The site on this bacterial YCII-related domain-containing protein posed a problem of mixed chemistry. Aromatic and aliphatic side chains on its helices lay beside glycine-rich strands, with charged and polar groups among them. A nanobody binding there would have to cover nonpolar surface while finding partners for the polar atoms it took out of water. All structures and binding effects described here came from computation, and none was measured.

The target sequence was: MKKGDKLFVRIDYKNNELETTSQDFQDHVEYLKGVAAERYFVGGGFNNATSGMIIFEAKDLEDAKLISQKDPIIERNLYTTEVYEWELLILSDF

The starting nanobody sequence was: QVQLVESGGGLVQVGGSLRLSCVVSGSDISLVNVGWYRQAPGKRREMVADILYDGDIYYAGSVKGRFTISRDNAKKTSYLQMNNVKPEDTGVYYCRLFFWGGYWGQGTQVTVSS

A model of the two together, with the target as the first chain:
Amino acid sequence: MKKGDKLFVRIDYKNNELETTSQDFQDHVEYLKGVAAERYFVGGGFNNATSGMIIFEAKDLEDAKLISQKDPIIERNLYTTEVYEWELLILSDF
Amino acid sequence: QVQLVESGGGLVQVGGSLRLSCVVSGSDISLVNVGWYRQAPGKRREMVADILYDGDIYYAGSVKGRFTISRDNAKKTSYLQMNNVKPEDTGVYYCRLFFWGGYWGQGTQVTVSS
């Protein structure tokens, strides 16, 4: 990765009105593993919030939103999501 | 809503045993990560034991061989069996679920005295 590269950031927000089952989470993990197999991808849940985030490659913002919408936890309205195009500005020298 | 309630904390003598329980409401606990963490005053919260969604179990080195994590999915309950406790085991113990975000209980105090 280098300055000026573009990635997409997806941030999820739990719908507290609905119950999320273990099967929902398994379906979510399986979906994201499939997405990650095809591209640069980092994802995880926040330890201090009931939410998660991914950073991933996509063709454009519309593609990133489509990829995100197909995630079972988003499709089933268990979480809502925001997707941003993120231009890299500051990187460590390590 | 997902809620976690720990119980079983209290005063225990060095070398003694204590069993902590965490009852979960608002979610089942199969196919997710289930864990116990602890925090001593002035220190960071640290992992004690985890059961991962794939069934693997991990322990902090300081408790391995003395503590046992388990779960009863039907009762939606996670357990931490603490044996041969030491003064350094004193702290607030938190149960955790992790499945696209973390859910934490309020904690239960464990105090190890001589």

Residues were numbered sequentially along each chain, without an antibody numbering scheme. In the starting model, CDR3 lay along the target's strands and loops, with Trp100 among many target residues, while CDR1 met the helix bearing target Ser22 and Gln26. Each mutant was made from, and compared with, the best design at that point, termed the parent.

The mutant carrying Gly102 to Ala, in CDR3, was predicted to associate with the target more readily than the parent. Alanine kept the glycine's backbone hydrogen bonds to target Phe46 and Ala49 and added packing against target Asn47. A methyl group was probably small enough to gain contact without displacing the backbone. The change was carried forward.

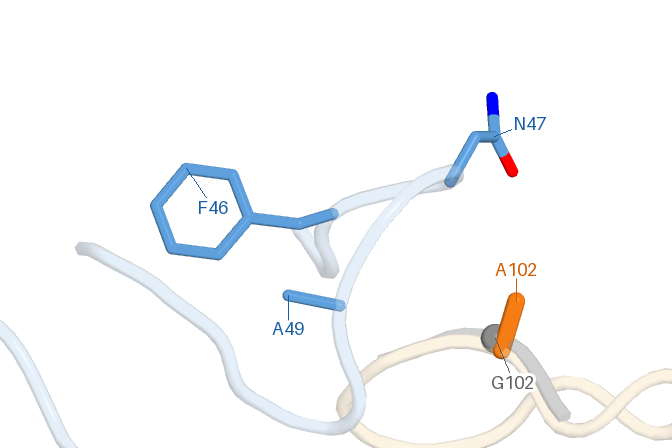
Gly102 to Ala beside target Phe46, Asn47 and Ala49, with the old side chain in gray, the new one in orange and target residues in blue. Each close-up shows one of several predicted models, with close polar atoms joined by dashes; the text counts only contacts that most of the models share.

Ser27 to Lys in CDR1, together with Phe98 to Thr in CDR3, lowered the computed affinity. The serine had only grazed target Thr20, whereas lysine hydrogen-bonded to its backbone. Threonine lost the phenylalanine's packing on target Gly45, and elsewhere binder Tyr53 gained contact with target Val29. The effects of the two changes could not be separated, and the parent was retained.

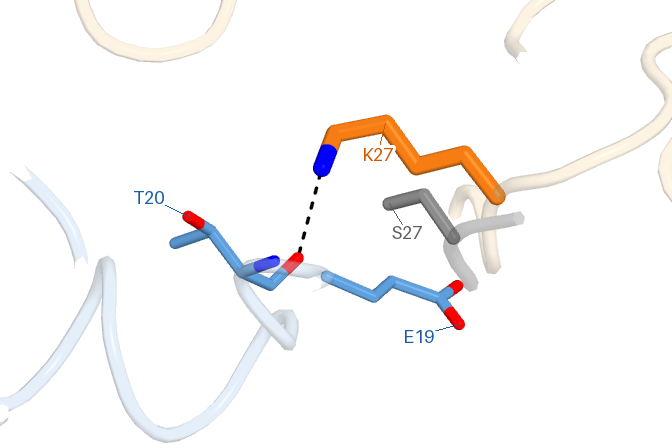
Ser27 to Lys, shown with target Glu19 and Thr20.

Our calculations indicated that Asp28 to Ser in CDR1, combined with Trp100 to Asp in CDR3, strongly disfavored complex formation. Asp28 had hydrogen-bonded to target Ser22. Trp100 had hydrogen-bonded to target Asp12 and filled a pocket lined by His28, Leu32, Ile54, Ile73 and Tyr79, among others. The mutant could not be placed reliably on the target and was discarded. Loss of the large indole ring was the likelier cause, although this pair did not isolate it.

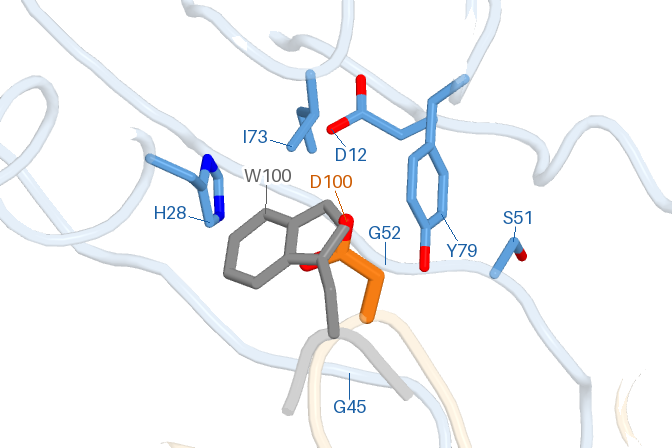
Trp100 to Asp, shown with target residues including Asp12, His28, Ile73 and Tyr79.

Following the change of Leu31 to Phe in CDR1, predicted binding was enhanced. Leucine had packed against target Ser22 and Gln26. Phenylalanine kept both contacts, reached Phe25 and Val29, and formed a backbone hydrogen bond to Ser22. Binder Ser30 also gained a hydrogen bond to Ser22 and Phe99 reached Val29, although Trp100 and Tyr103 lost some contacts. The broader ring appeared to cover the helix's nonpolar face more fully, and this mutant became the parent.

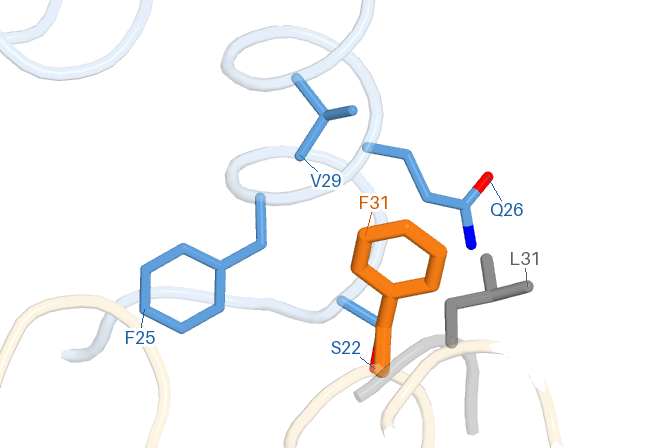
Leu31 to Phe, shown with target Ser22, Phe25, Gln26 and Val29.

According to the prediction, Trp100 to Asp on its own bound far worse than the parent. Again no trustworthy binding arrangement emerged, so this change was sufficient for a severe loss. Aspartate could not fill the pocket, and would presumably have brought a poorly solvated negative charge near target Asp12, to which the indole had donated a hydrogen bond. Tryptophan was kept.

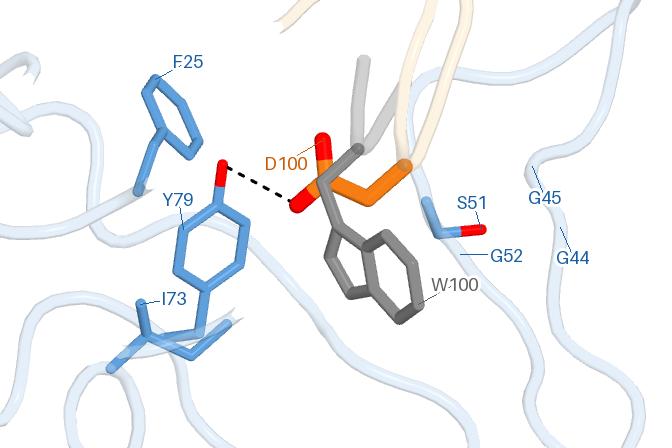
Trp100 to Asp, shown with target residues including Phe25, Gly44, Ile73 and Tyr79.

Phe31 to Trp, paired with Tyr103 to Arg in CDR3, seemed in the model to diminish affinity. Tryptophan still packed on target Gln26 and Val29 but lost the contacts with Ser22 and Phe25, suggesting that the larger ring sat less well on the helix. Arginine preserved the tyrosine's packing on target Thr50 but placed a positive charge near target Lys14. Either could have contributed, and neither was adopted.

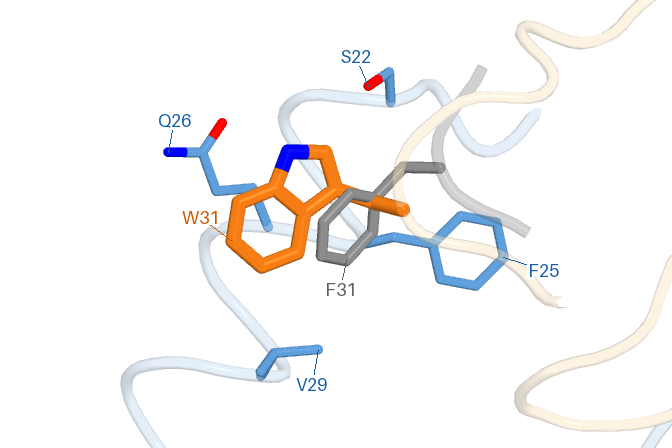
Phe31 to Trp, shown with target Ser22, Phe25, Gln26 and Val29.

With Val32 to Asn in CDR1 and Phe99 to Leu in CDR3, the nanobody was expected to associate more readily than the parent. Valine had packed on target Phe25, whereas asparagine only brushed Phe25 and Ser22. Leucine maintained the phenylalanine's contacts with Phe25 and Val29. Meanwhile, Trp100 regained its backbone hydrogen bond to target Ser51 and packing on Ser51 and Met53, while losing a backbone hydrogen bond to Tyr79. The pair may have let CDR3 settle more closely, but neither change could be credited alone. Both were carried forward.

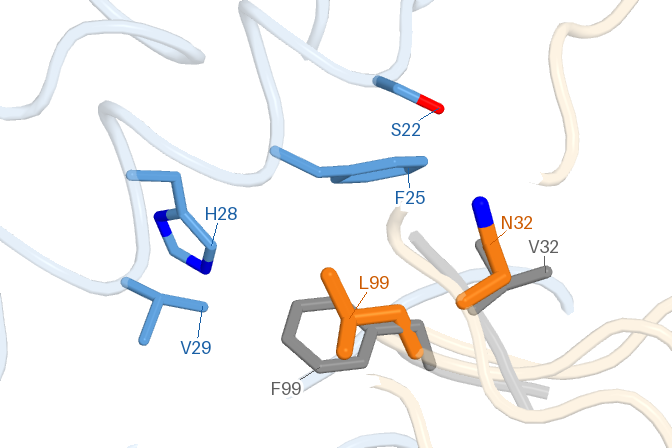
Phe99 to Leu and Val32 to Asn, shown with target Ser22, Phe25, His28 and Val29.

The computed affinity fell with Asn32 to Tyr and Tyr103 to Thr. The new tyrosine at position 32 packed on target Phe25, but the short threonine scarcely reached target Thr50, on which Tyr103 had rested. Contact gained at one position may have failed to repay that lost at the other, and the parent stood.

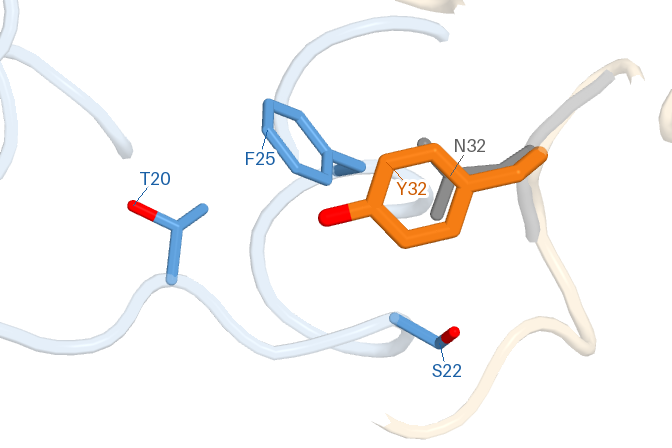
Asn32 to Tyr, shown with target Thr20, Ser22 and Phe25.

Our calculations indicated that Phe98 to Met with Tyr103 to Arg disfavored complex formation. Methionine preserved packing on target Gly45. Arginine kept contact with target Thr50 and formed a salt bridge with Glu19, yet again lay close to the like charge of Lys14. In CDR1, Ser30 lost its hydrogen bond to target Ser22, and Phe31 its packing on Ser22 and Phe25. Repulsion by Lys14 would fit both Arg103 mutants, though each carried another change. The pair was set aside.

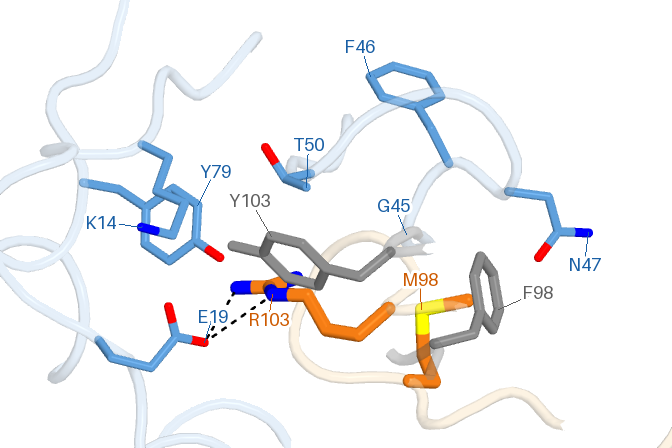
Tyr103 to Arg and Phe98 to Met, shown with target residues including Lys14, Glu19, Gly45 and Thr50.

Following the change of Phe98 to Gly, predicted binding was essentially unaltered. Packing on target Gly45 disappeared, but binder Leu99 formed a backbone hydrogen bond with that residue. Trp100 exchanged its backbone bond to target Ser51 for one to Tyr79, and Ser30 lost its bond to Ser22. The ring thus appeared dispensable, which cautioned against blaming its removal for the earlier losses. With no gain, the parent kept Phe98.

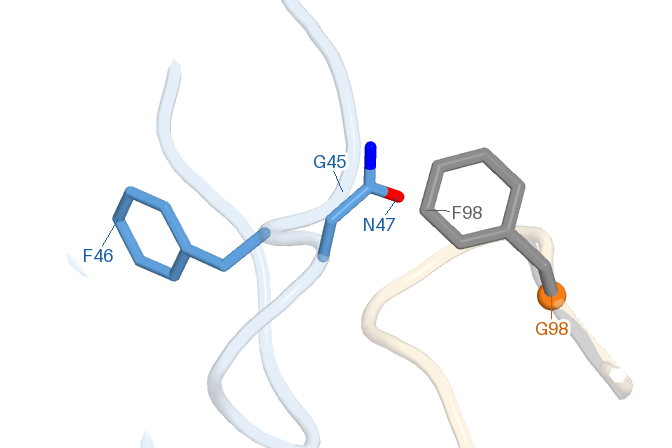
Phe98 to Gly, shown with target Gly45, Phe46 and Asn47.

According to the prediction, the Leu99 to Lys mutant bound far worse than the parent. Leucine, like phenylalanine before it, had packed on target Phe25 and Val29, whereas lysine yielded no dependable model of the complex. This nonpolar patch probably offered nothing to offset stripping water from a charged amine. Leucine was retained.

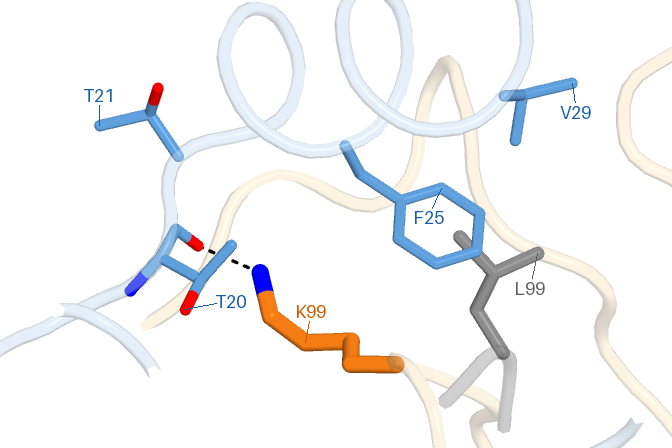
Leu99 to Lys, shown with target Thr20, Thr21, Phe25 and Val29.

Gly101 to His in CDR3 appeared, by computation, to diminish affinity greatly. Histidine packed on target Lys14, Thr50 and Tyr79 and hydrogen-bonded to Tyr79, but the glycine's backbone hydrogen bond with target Ser51 was lost. Binder Phe31 also lost contacts with the helix. Making room for a side chain seemed to cost more than its new contacts returned, and the change was rejected.

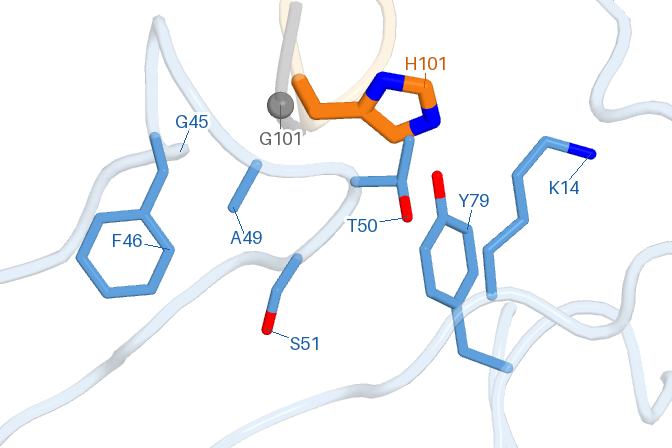
Gly101 to His, shown with target residues including Lys14, Thr50, Ser51 and Tyr79.

The Ala102 to Ile mutant was predicted to associate much less readily than the parent. Isoleucine packed on target Asn47 and Asn48 and kept the backbone hydrogen bond with Ala49, but lost that with Phe46. The bond from binder framework Trp104 to the Asn47 backbone also vanished. Where a methyl group had fitted, a branched side chain probably pushed the backbones apart. Alanine remained.

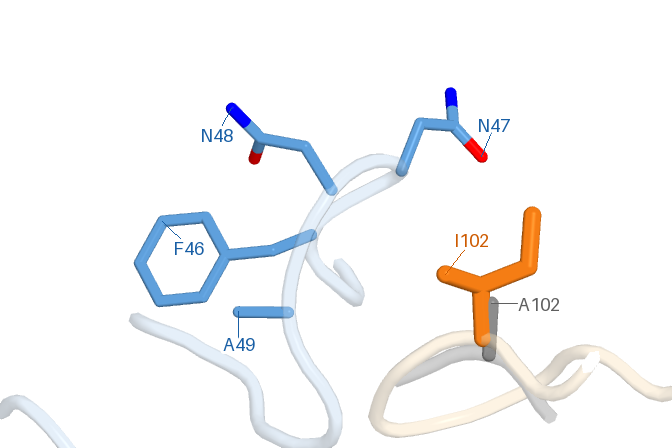
Ala102 to Ile, shown with target Phe46, Asn47, Asn48 and Ala49.

Trp100 to Tyr sharply lowered the computed affinity. Tyrosine still packed on target Asp12, Ile73 and Tyr79, but lost the hydrogen bonds to Asp12 and Ser51 and the rest of the pocket, including His28, Leu32 and Ile54. Aromatic character alone was apparently insufficient, and the pocket seemed to require the indole's size and hydrogen-bond geometry. The parent was unchanged.

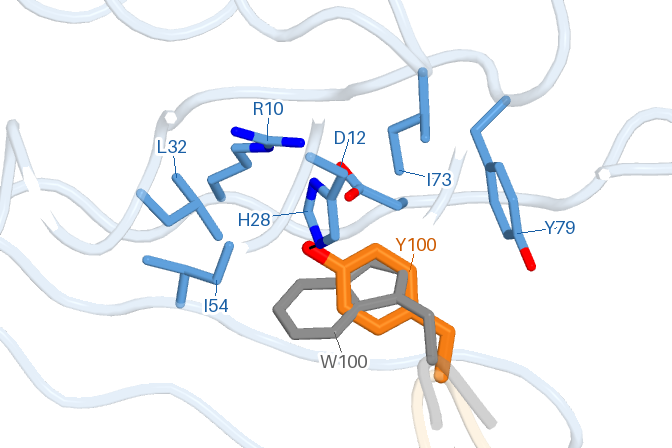
Trp100 to Tyr, shown with target residues including Asp12, His28, Leu32, Ile54, Ile73 and Tyr79.

Our calculations indicated that Ser30 to Phe in CDR1 disfavored complex formation. Serine had hydrogen-bonded to target Ser22, with which phenylalanine made only glancing contact. Neighboring Phe31 also lost its packing on target Phe25, Gln26 and Val29. Because the serine's bond had been lost without penalty in the Phe98 to Gly mutant, disturbance of Phe31 was the more persuasive explanation. Serine was kept.

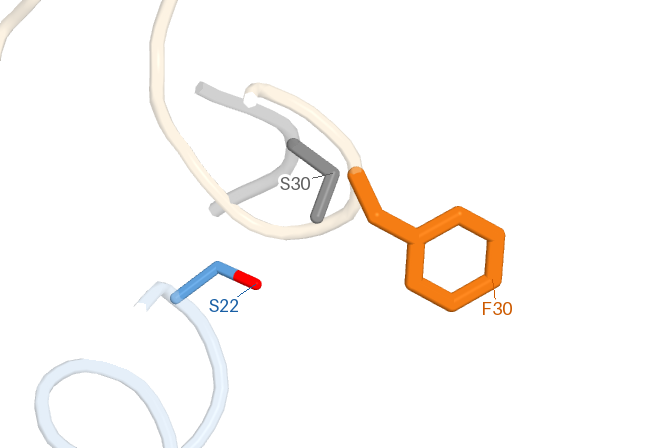
Ser30 to Phe, shown with target Ser22.

Following the changes of Tyr53 to Gln in CDR2 and Gly101 to Asn, predicted binding was greatly reduced. Tyr53 had made only marginal contact with target Val29 and Lys33, while Gly101 had supplied a backbone hydrogen bond with Ser51. The mutant's position on the target was too uncertain to assign contacts. The histidine result pointed toward position 101, although a contribution from Gln53 could not be excluded. Neither change was retained.

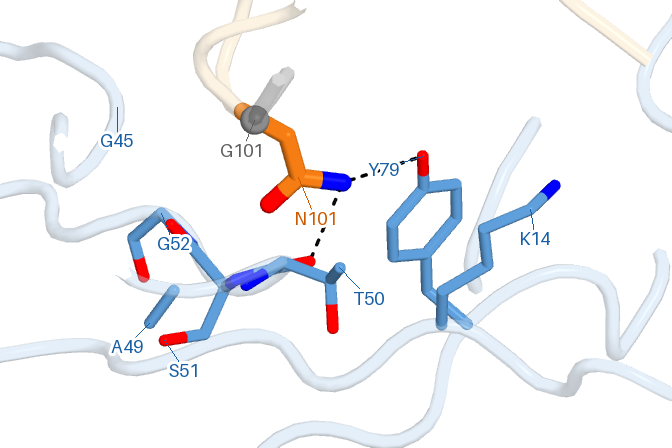
Gly101 to Asn, shown with target residues including Lys14, Thr50, Ser51 and Tyr79.

According to the prediction, Ser30 to Arg bound far worse than the parent. Arginine hardly met target Ser22, and the hydrogen bonds to that residue from position 30, Asp28 and the Phe31 backbone were all lost, although Asn32 gained one. Phe31 again lost its packing on target Phe25. As with phenylalanine, a large side chain here seemed to unsettle CDR1, and the change was discarded.

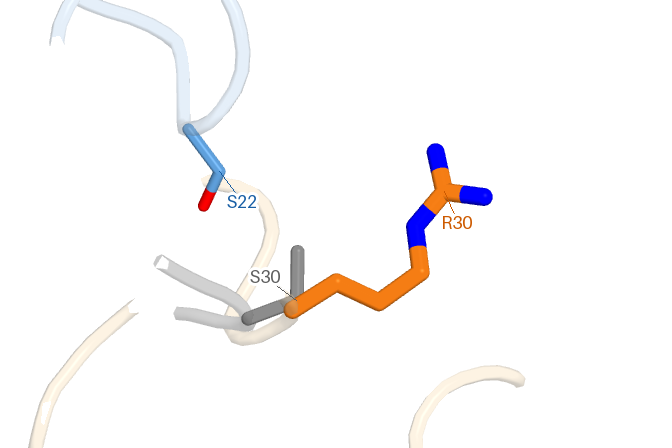
Ser30 to Arg, shown with target Ser22.

The best design overall therefore combined Leu31 to Phe, Val32 to Asn, Phe99 to Leu and Gly102 to Ala. It was predicted to bind far better than the starting nanobody, and its interface was modelled with confidence.

Its sequence was: QVQLVESGGGLVQVGGSLRLSCVVSGSDISFNNVGWYRQAPGKRREMVADILYDGDIYYAGSVKGRFTISRDNAKKTSYLQMNNVKPEDTGVYYCRLFLWGAYWGQGTQVTVSS

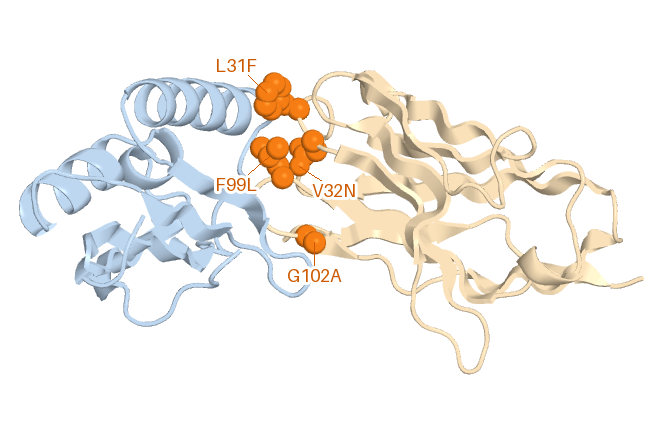
The whole final complex, with the target in pale blue, the binder in pale orange and the side chains that differ from the start as orange spheres.

Taken together, the predictions favored a binder anchored by Trp100, filling the target's pocket and hydrogen-bonding to Asp12. They favored glycine at position 101 and alanine at 102, small enough to preserve backbone pairing with target Ser51, Phe46 and Ala49. The helical patch around target Phe25 and Val29 was best served by Phe31 and a nonpolar residue at 99, with Leu99 and Asn32 supported only as a pair. A small serine at 30 suited the approach to target Ser22. Tyrosine at 103 was preferred on less direct evidence, while the ring at 98 appeared optional. The predictions argued against replacing Trp100, placing charge at 99, adding bulk at 30, 101 or 102 and, more tentatively, bringing positive charge near target Lys14. New side-chain contacts were generally not worth having when they came at the expense of backbone pairing or the packing of Phe31.